# Designing a minibinder against an anti-anti-sigma factor

The target is an anti-anti-sigma factor from Gammaproteobacteria.

Target sequence: MNSGKILAAEYDRIPVLKLVGDVRVLMSSTIDNYFHTLYSRAILDAMIVDLSETRGIDSTALGLLAKMAIQLRNRFNVKPSIISTNPDITKILKGMSFDIIFDIVEEPFAEEAEFGELNPISEPDEAIKKKVIVAHQALMTLSEENKLEFQDLVSALKNN

Starting binder: KLTKEELKNLFVDEIVEKVRKNYRDDDDDDDDDDEEFESTLSSYVSRLKSAKNLSDFFLVLDLMLNEFFPDPSLQMKIFKKVISLLRD

This is the structural model for those sequences.
């Protein structure tokens, strides 16, 4: 089975989140908690998501990234960057209209940062479901194509 | 004429077969990974078949597809098929 890692660093006051391996929905609580720490900062001038070691990323993780980018624009007037050196990952990002909310950088980050692994957060299924819903709602706001892609999932999770 | 429960179980079986085919098509380093794969898959299948409502079923299905299919477009293709057939 593939395992993913969620690494964080601060380089020259710029937060960097690095996702390694296969990013799964069960990591969503850890990722979302990290993003909430960003929202409480007094000053945030930039933010980087490094996907250069990402092998796979699910739509919930993509949706949490989208939600974060929207929040950073609203709270700080900041457009975050995504580093994506794998053309398969870059194709997924562009296909979901991530270029609207992120500056996509296809070259590796030149600076070395001292990454630490985030402590895993486990939540009950009900909380995970809410994150899945919110993440896909964020994706749906990016384009009509995304809305059509994800509306049935959101409907299925909200009420049956 | 099949009940919703019977349709659900048929689609679980179909999805399991797709997961197994995808796993078999991978690289042939299959020692201890095969046992972990089957244990993980069996856990998801048990949760899918015992889900108490469709919302919980669809959550567990989403978790399973994310575990075994790292391509979001394939995940959504499978998910939409199941939604279409289980929602009257």
């Amino acid at each position: 089975m593939n395992s993913g890692k969620i690494l964080a660093a601060e380089y020259d006051r710029i937060p960097v989140l690095k996702l390694v391996g296969d990013v799964r929905v069960l990591m969503s609580s850890t990722i979302d908690n990290y993003f909430h720490t960003l929202y409480s900062r007094a000053i945030l001038d930039a933010m980087i998501v490094d996907l250069s070691e990402t092998r796979g990323i699910d739509s919930t993780a993509l949706g949490l990234l989208a939600k974060m980018a929207i929040q950073l624009r609203n709270r700080f007037n900041v457009k975050p960057s995504i580093i994506s050196t794998n053309p398969d990952i870059t194709k997924i990002l562009k296909g979901m209209s991530f270029d609207i909310i992120f500056d996509i950088v296809e070259e590796p980050f030149a600076e070395e940062a001292e990454f630490g692994e985030l402590n895993p957060i486990s939540e009950p299924d009900e909380a995970i479901k809410k994150k899945v819903i919110v993440a896909h709602q964020a994706l749906m706001t990016l384009s009509e194509e995304n809305k059509l892609e994800f509306q049935d999932l959101v409907s299925a999770l909200k009420n049956n | 004429k099949l009940t919703k429960e019977e349709l659900k179980n048929l689609f679980v079986d179909e999805i399991v077969e797709k997961v197994r085919k995808n796993y078999r098509d991978d690289d042939d380093d299959d020692d201890d990974d095969d046992e972990e794969f089957e244990s993980t898959l069996s856990s998801y299948v048990s949760r899918l078949k015992s889900a108490k409502n469709l919302s919980d079923f669809f959550l567990v299905l989403d978790l399973m597809l994310n575990e075994f299919f790292p391509d979001p477009s394939l995940q959504m293709k499978i998910f939409k098929k199941v939604i279409s057939l289980l929602r009257d």

All structures and outcomes here are computed predictions, not measurements, and real binding may differ.

## Helix 3 and the target's D58 and K129

Round 1 changes N to V at position 66 of the binder, and the calculation disfavors it. The asparagine rests against the target's V25 and D58 and hydrogen-bonds to D58. Valine's side chain cannot make that bond, which may matter, but the variant has no reliably modelled complex to check. The starting design remains the reference, the best design so far.

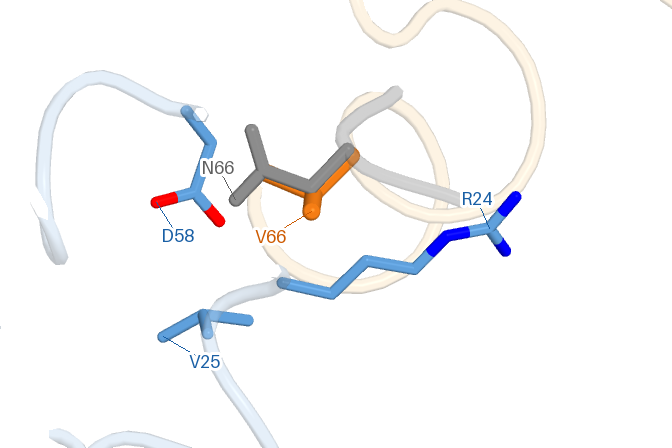
N to V at position 66, with the old side chain in gray, the new in orange, and target R24, V25 and D58 in blue. These views use one predicted model apiece and draw its polar contacts as dashes; only those that persist from model to model count as bonds in the text.

Round 2 tries L to F at position 59, leaving predicted binding about the same. The ring keeps leucine's contacts with target D125 and K129 and also reaches I128. Meanwhile, binder L63 leaves target L26 and binder N66 loses its hydrogen bond to target D58, so gains and losses may cancel. Leucine stays.

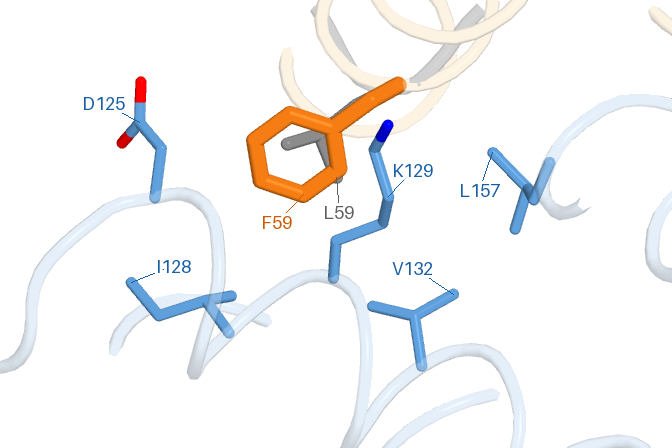
L to F at position 59, beside target D125, I128 and K129.

In round 3, L to I at position 59 is predicted to diminish binding sharply and is dropped. No trustworthy pose emerges. Since leucine and phenylalanine both fit against target D125 and K129, the trouble may be shape: isoleucine branches right next to the helix backbone.

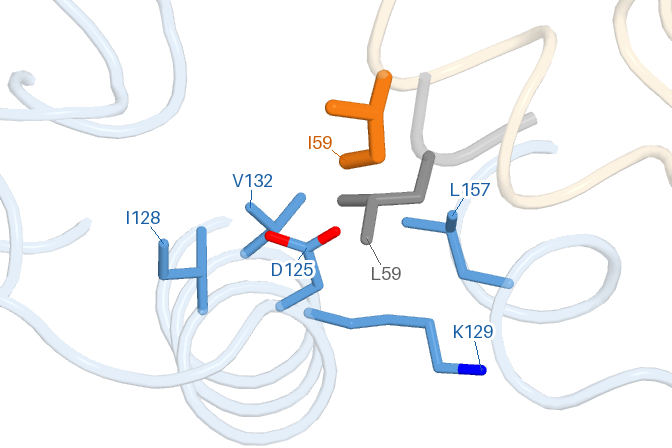
L to I at position 59, beside target D125, I128 and K129.

## The rim near the target's S155 and N160

Round 4 substitutes R to N at position 87, which the calculation strongly disfavors. The arginine, at the end of helix 4, hydrogen-bonds to target S155. Asparagine may be too short to do so, but the variant's placement is uncertain, and that bond hardly explains so large an effect. The reference is unchanged.

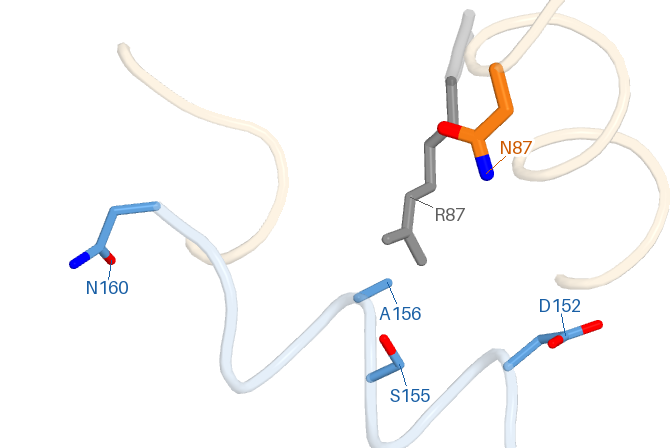
R to N at position 87, near target D152, S155 and A156.

L to T at position 54, in round 5, is predicted to impair binding and is not kept. This helix 3 leucine has no lasting contact with the target, and the variant cannot be placed with confidence. Threonine is more polar and less suited to helices, so it might unsettle the binder's own fold.

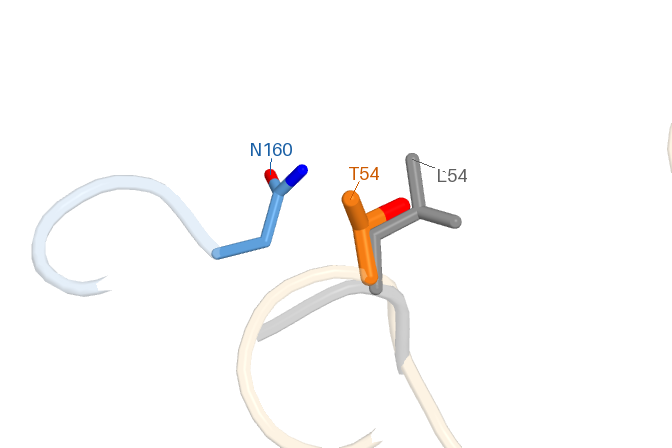
L to T at position 54, with target N160.

## The target's T60 and D58 region and the binder helices around it

Round 6 changes D to Y at position 62 and is predicted to boost binding greatly. The aspartate, in helix 3, only grazes target T60 and V132. Tyrosine lies against target V25, V132, H136 and L153 and hydrogen-bonds to S59 and T60, including the T60 backbone. Binder N66 also gains hydrogen bonds to target R24 and V25.

A large ring probably suits this mostly nonpolar pocket much better than a short, charged side chain. The gain comes despite losing binder E67's salt bridge to target R24 and the contacts of binder L63 and P72 with target L26 and I92, respectively. This design becomes the reference.

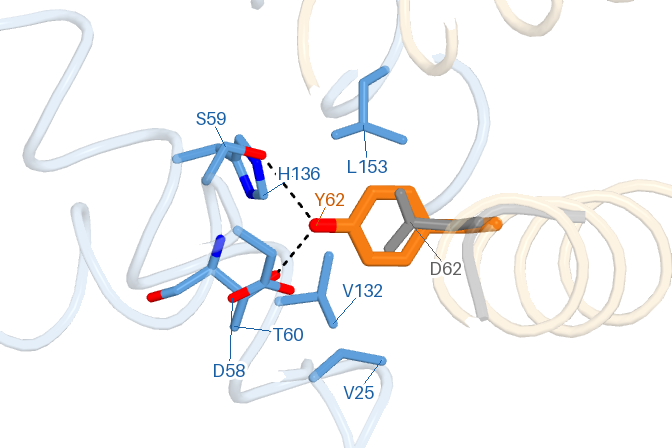
D to Y at position 62, among target V25, S59, T60, V132, H136 and L153.

Round 7, S to K at position 42, makes no appreciable difference to the calculation. Neither side chain engages the target steadily from this spot on helix 2, so the added charge has no evident partner. Serine is retained.

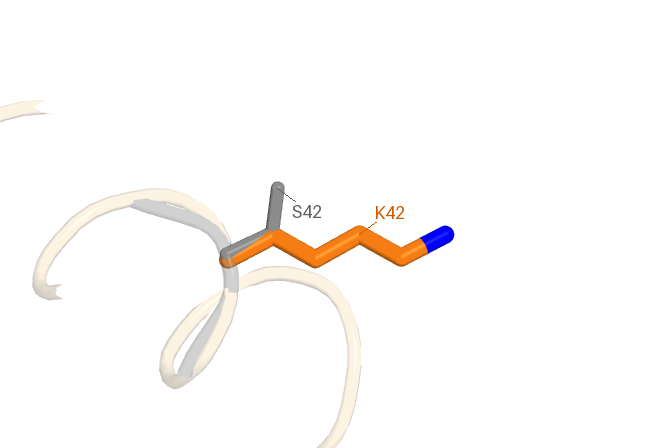
S to K at position 42, with no target residue near enough to draw.

Round 8 combines N to V at position 66 with F to I at position 79, and the calculation favors the pair. Binder V66 still touches target D58 but gives up asparagine's hydrogen bonds and its contact with target V25. On helix 4, I79 keeps target L153 and lets go of A156. Elsewhere, binder S55 settles against target L157, and binder R87 loses its bond to target S155.

These mostly lost contacts do not explain the gain, and neither substitution can be credited alone. Valine was disfavored in round 1, so its effect seems to depend on its surroundings, now including binder Y62 and I79. Both substitutions enter the reference.

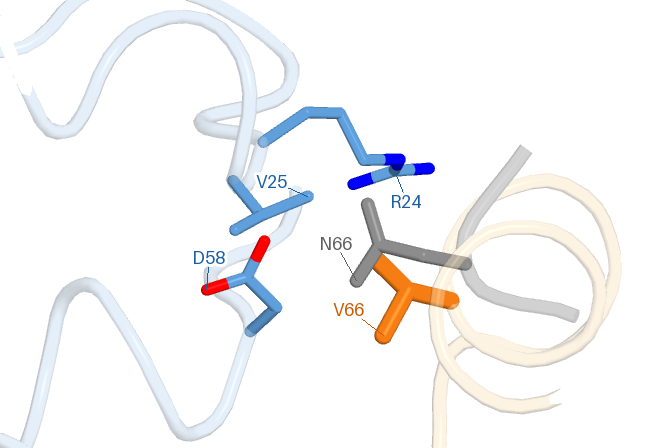
N to V at position 66, next to target R24, V25 and D58.

Round 9 pairs E to R at position 36 with Y to F at position 62, and predicted binding holds level. Binder R36 loses glutamate's hold on target M1. F62 keeps target V132, H136 and L153, but not V25 or the hydrogen bonds to S59 and T60. Among other shifts, binder V66 picks up target R24 and V25. The ring may therefore matter more than the hydroxyl, though the paired substitution clouds that inference. Neither is adopted.

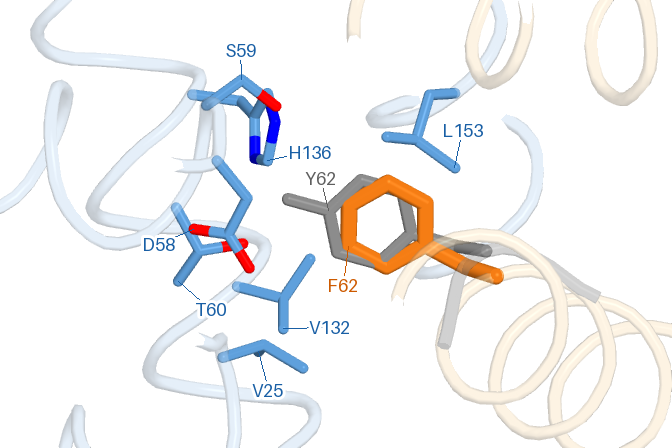
Y to F at position 62, among target S59, T60, V132, H136 and L153.

The calculation is indifferent to round 10, V to E at position 66. Glutamate puts a negative charge beside target D58, which should be unwelcome, and binder K80 loses its salt bridge to target E149. Binder E67 regains its bridge to target R24, perhaps compensating. Valine stays.

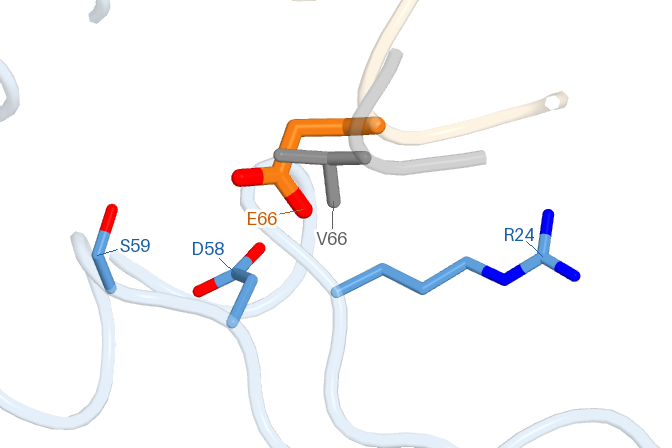
V to E at position 66, next to target R24, D58 and S59.

Round 11 makes two substitutions, T to M at position 40 and Y to D at position 62, which together are predicted to impair binding severely. Binder position 40 has no steady target contact before or after. D62 merely brushes target T60, V132 and L153, without tyrosine's packing or hydrogen bonds. Given round 6, losing the ring is the likely cause, and the reference stands.

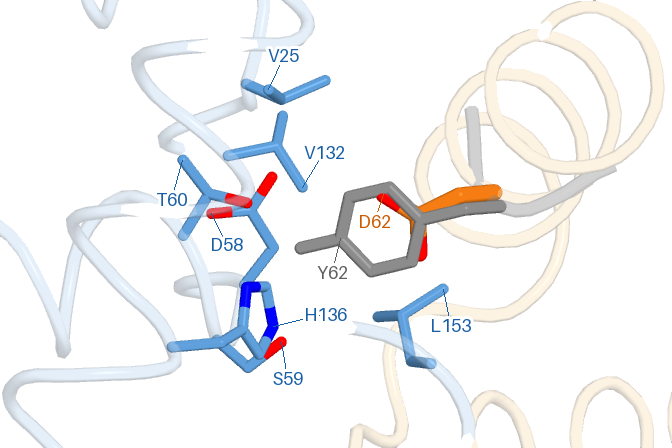
Y to D at position 62, among target T60, V132, H136 and L153.

With V to P at position 66, round 12 leaves the prediction essentially unmoved. Proline trades contact with target D58 for packing and a backbone hydrogen bond with target R24, while binder M76 and I79 slip off target L153. Proline often disrupts helices, so this position appears unusually forgiving in the current design. The reference keeps valine.

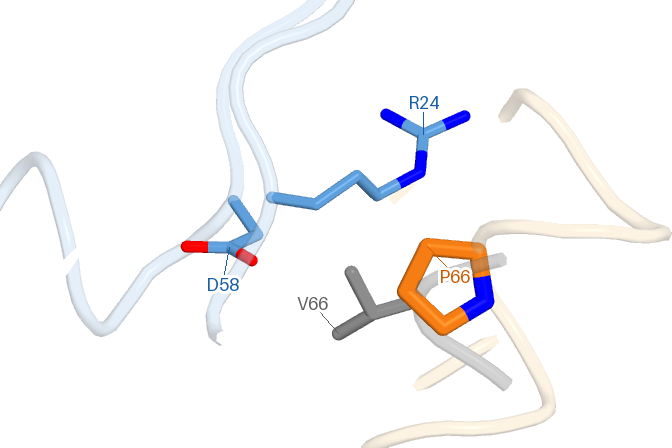
V to P at position 66, next to target R24 and D58.

## Helix 4 and the target's M96

Round 13 changes P to I at position 72 and is predicted to improve binding. Proline, early in helix 4, touches only target M96. Isoleucine keeps that contact and extends to target S59 and F150. Its larger hydrophobic side chain plausibly covers the methionine and the aromatic ring more fully. I72 joins the reference.

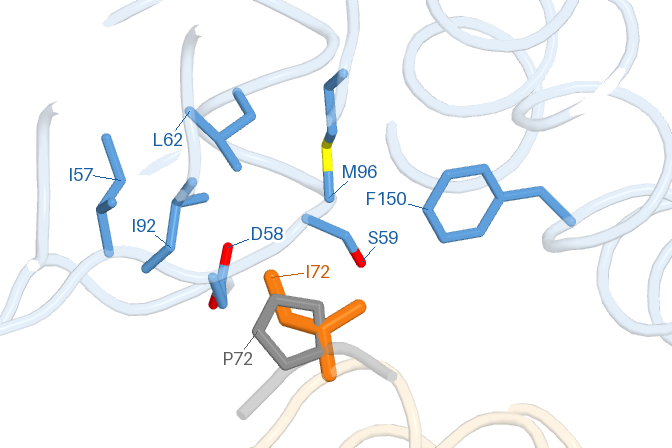
P to I at position 72, facing target S59, M96 and F150.

## The binder's loops and the interface margins

In round 14, D to G at position 27 is neutral in the calculation and is left out. This loop position has no persistent target contact with either residue, so removing its charge takes nothing obvious from the interface.

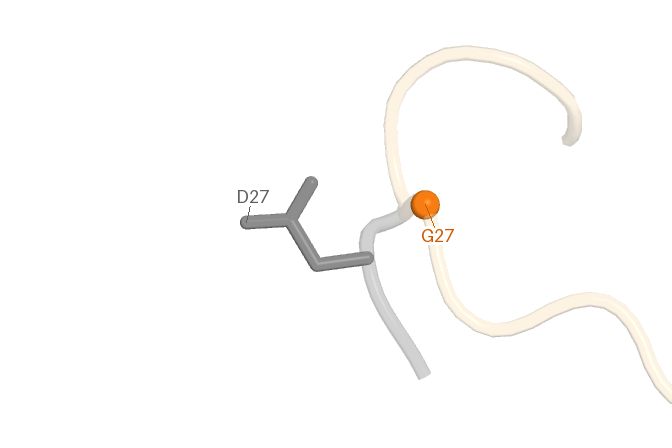
D to G at position 27, with no target residue close enough to show.

Round 15 tries D to R at position 88, with little effect on predicted binding. The substitution reverses the side-chain charge at the binder's C terminus, but neither residue holds on to the target. Aspartate remains.

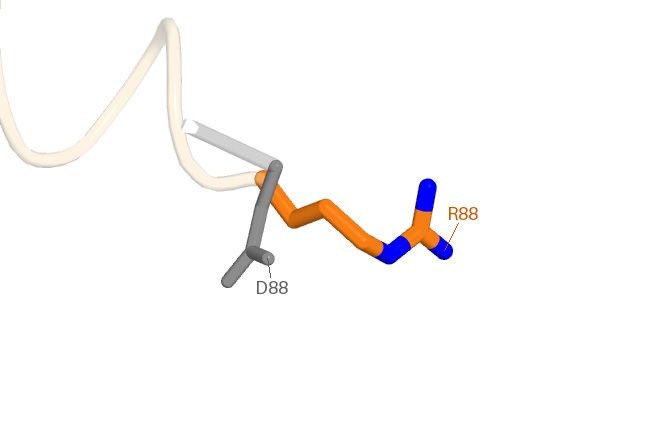
D to R at position 88, with no target residue in drawing range.

Round 16 brings R to Q at position 47 together with I to Q at position 83, and the calculation shows no clear preference. Binder Q47 forfeits the salt bridge to target D125. Binder Q83 stays against target A156 and exchanges packing on D152 for a hydrogen bond to S155. The effects could be small or could offset each other, and neither substitution is carried forward.

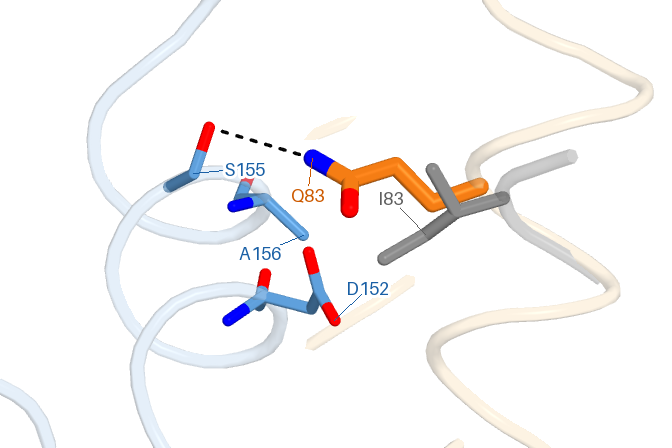
I to Q at position 83, near target D152, S155 and A156.

E to Q at position 67, in round 17, is predicted neither to boost nor to diminish binding. In the reference, this glutamate only skims target M1 and R24, and glutamine likewise skims R24. The charge apparently contributes little, and the reference is kept.

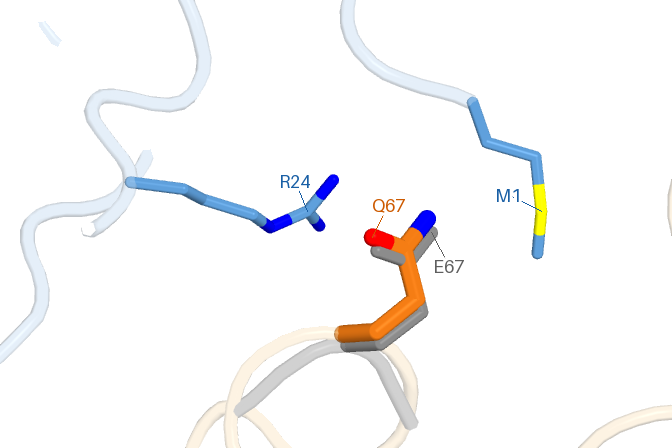
E to Q at position 67, near target M1 and R24.

## The interface as a whole

The best design is the round 13 reference, which has a confidently modelled interface and is strongly favored over the start. It carries D to Y at position 62, N to V at position 66, P to I at position 72 and F to I at position 79.

Final binder: KLTKEELKNLFVDEIVEKVRKNYRDDDDDDDDDDEEFESTLSSYVSRLKSAKNLSDFFLVLYLMLVEFFPDISLQMKIIKKVISLLRD

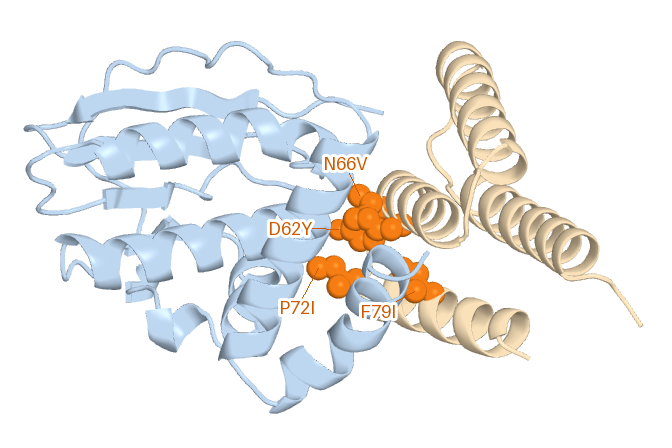
The final complex, with the target in pale blue, the binder in pale orange and side chains that differ from the start as orange spheres.

Above all, the predictions favor an aromatic ring at binder position 62, against target V132, H136 and L153. Tyrosine adds hydrogen bonds to target S59 and T60, though phenylalanine appears tolerated. Next comes a hydrophobic side chain such as isoleucine at binder position 72, reaching target M96 and F150. Binder M76, I79 and I83 continue that nonpolar face along helix 4. V66 and I79 are favored as a pair alongside Y62, and in that setting position 66 accepts quite different side chains.

On helix 3, the calculation accepts leucine or phenylalanine at position 59, while binder S55 and D56 supply polar contacts to target K129. It argues against aspartate at binder position 62 and, at least in the starting design, against isoleucine at 59, threonine at 54, asparagine at 87 and valine alone at 66. The charge changes tried at binder positions 27, 42, 67 and 88 offer no clear predicted benefit.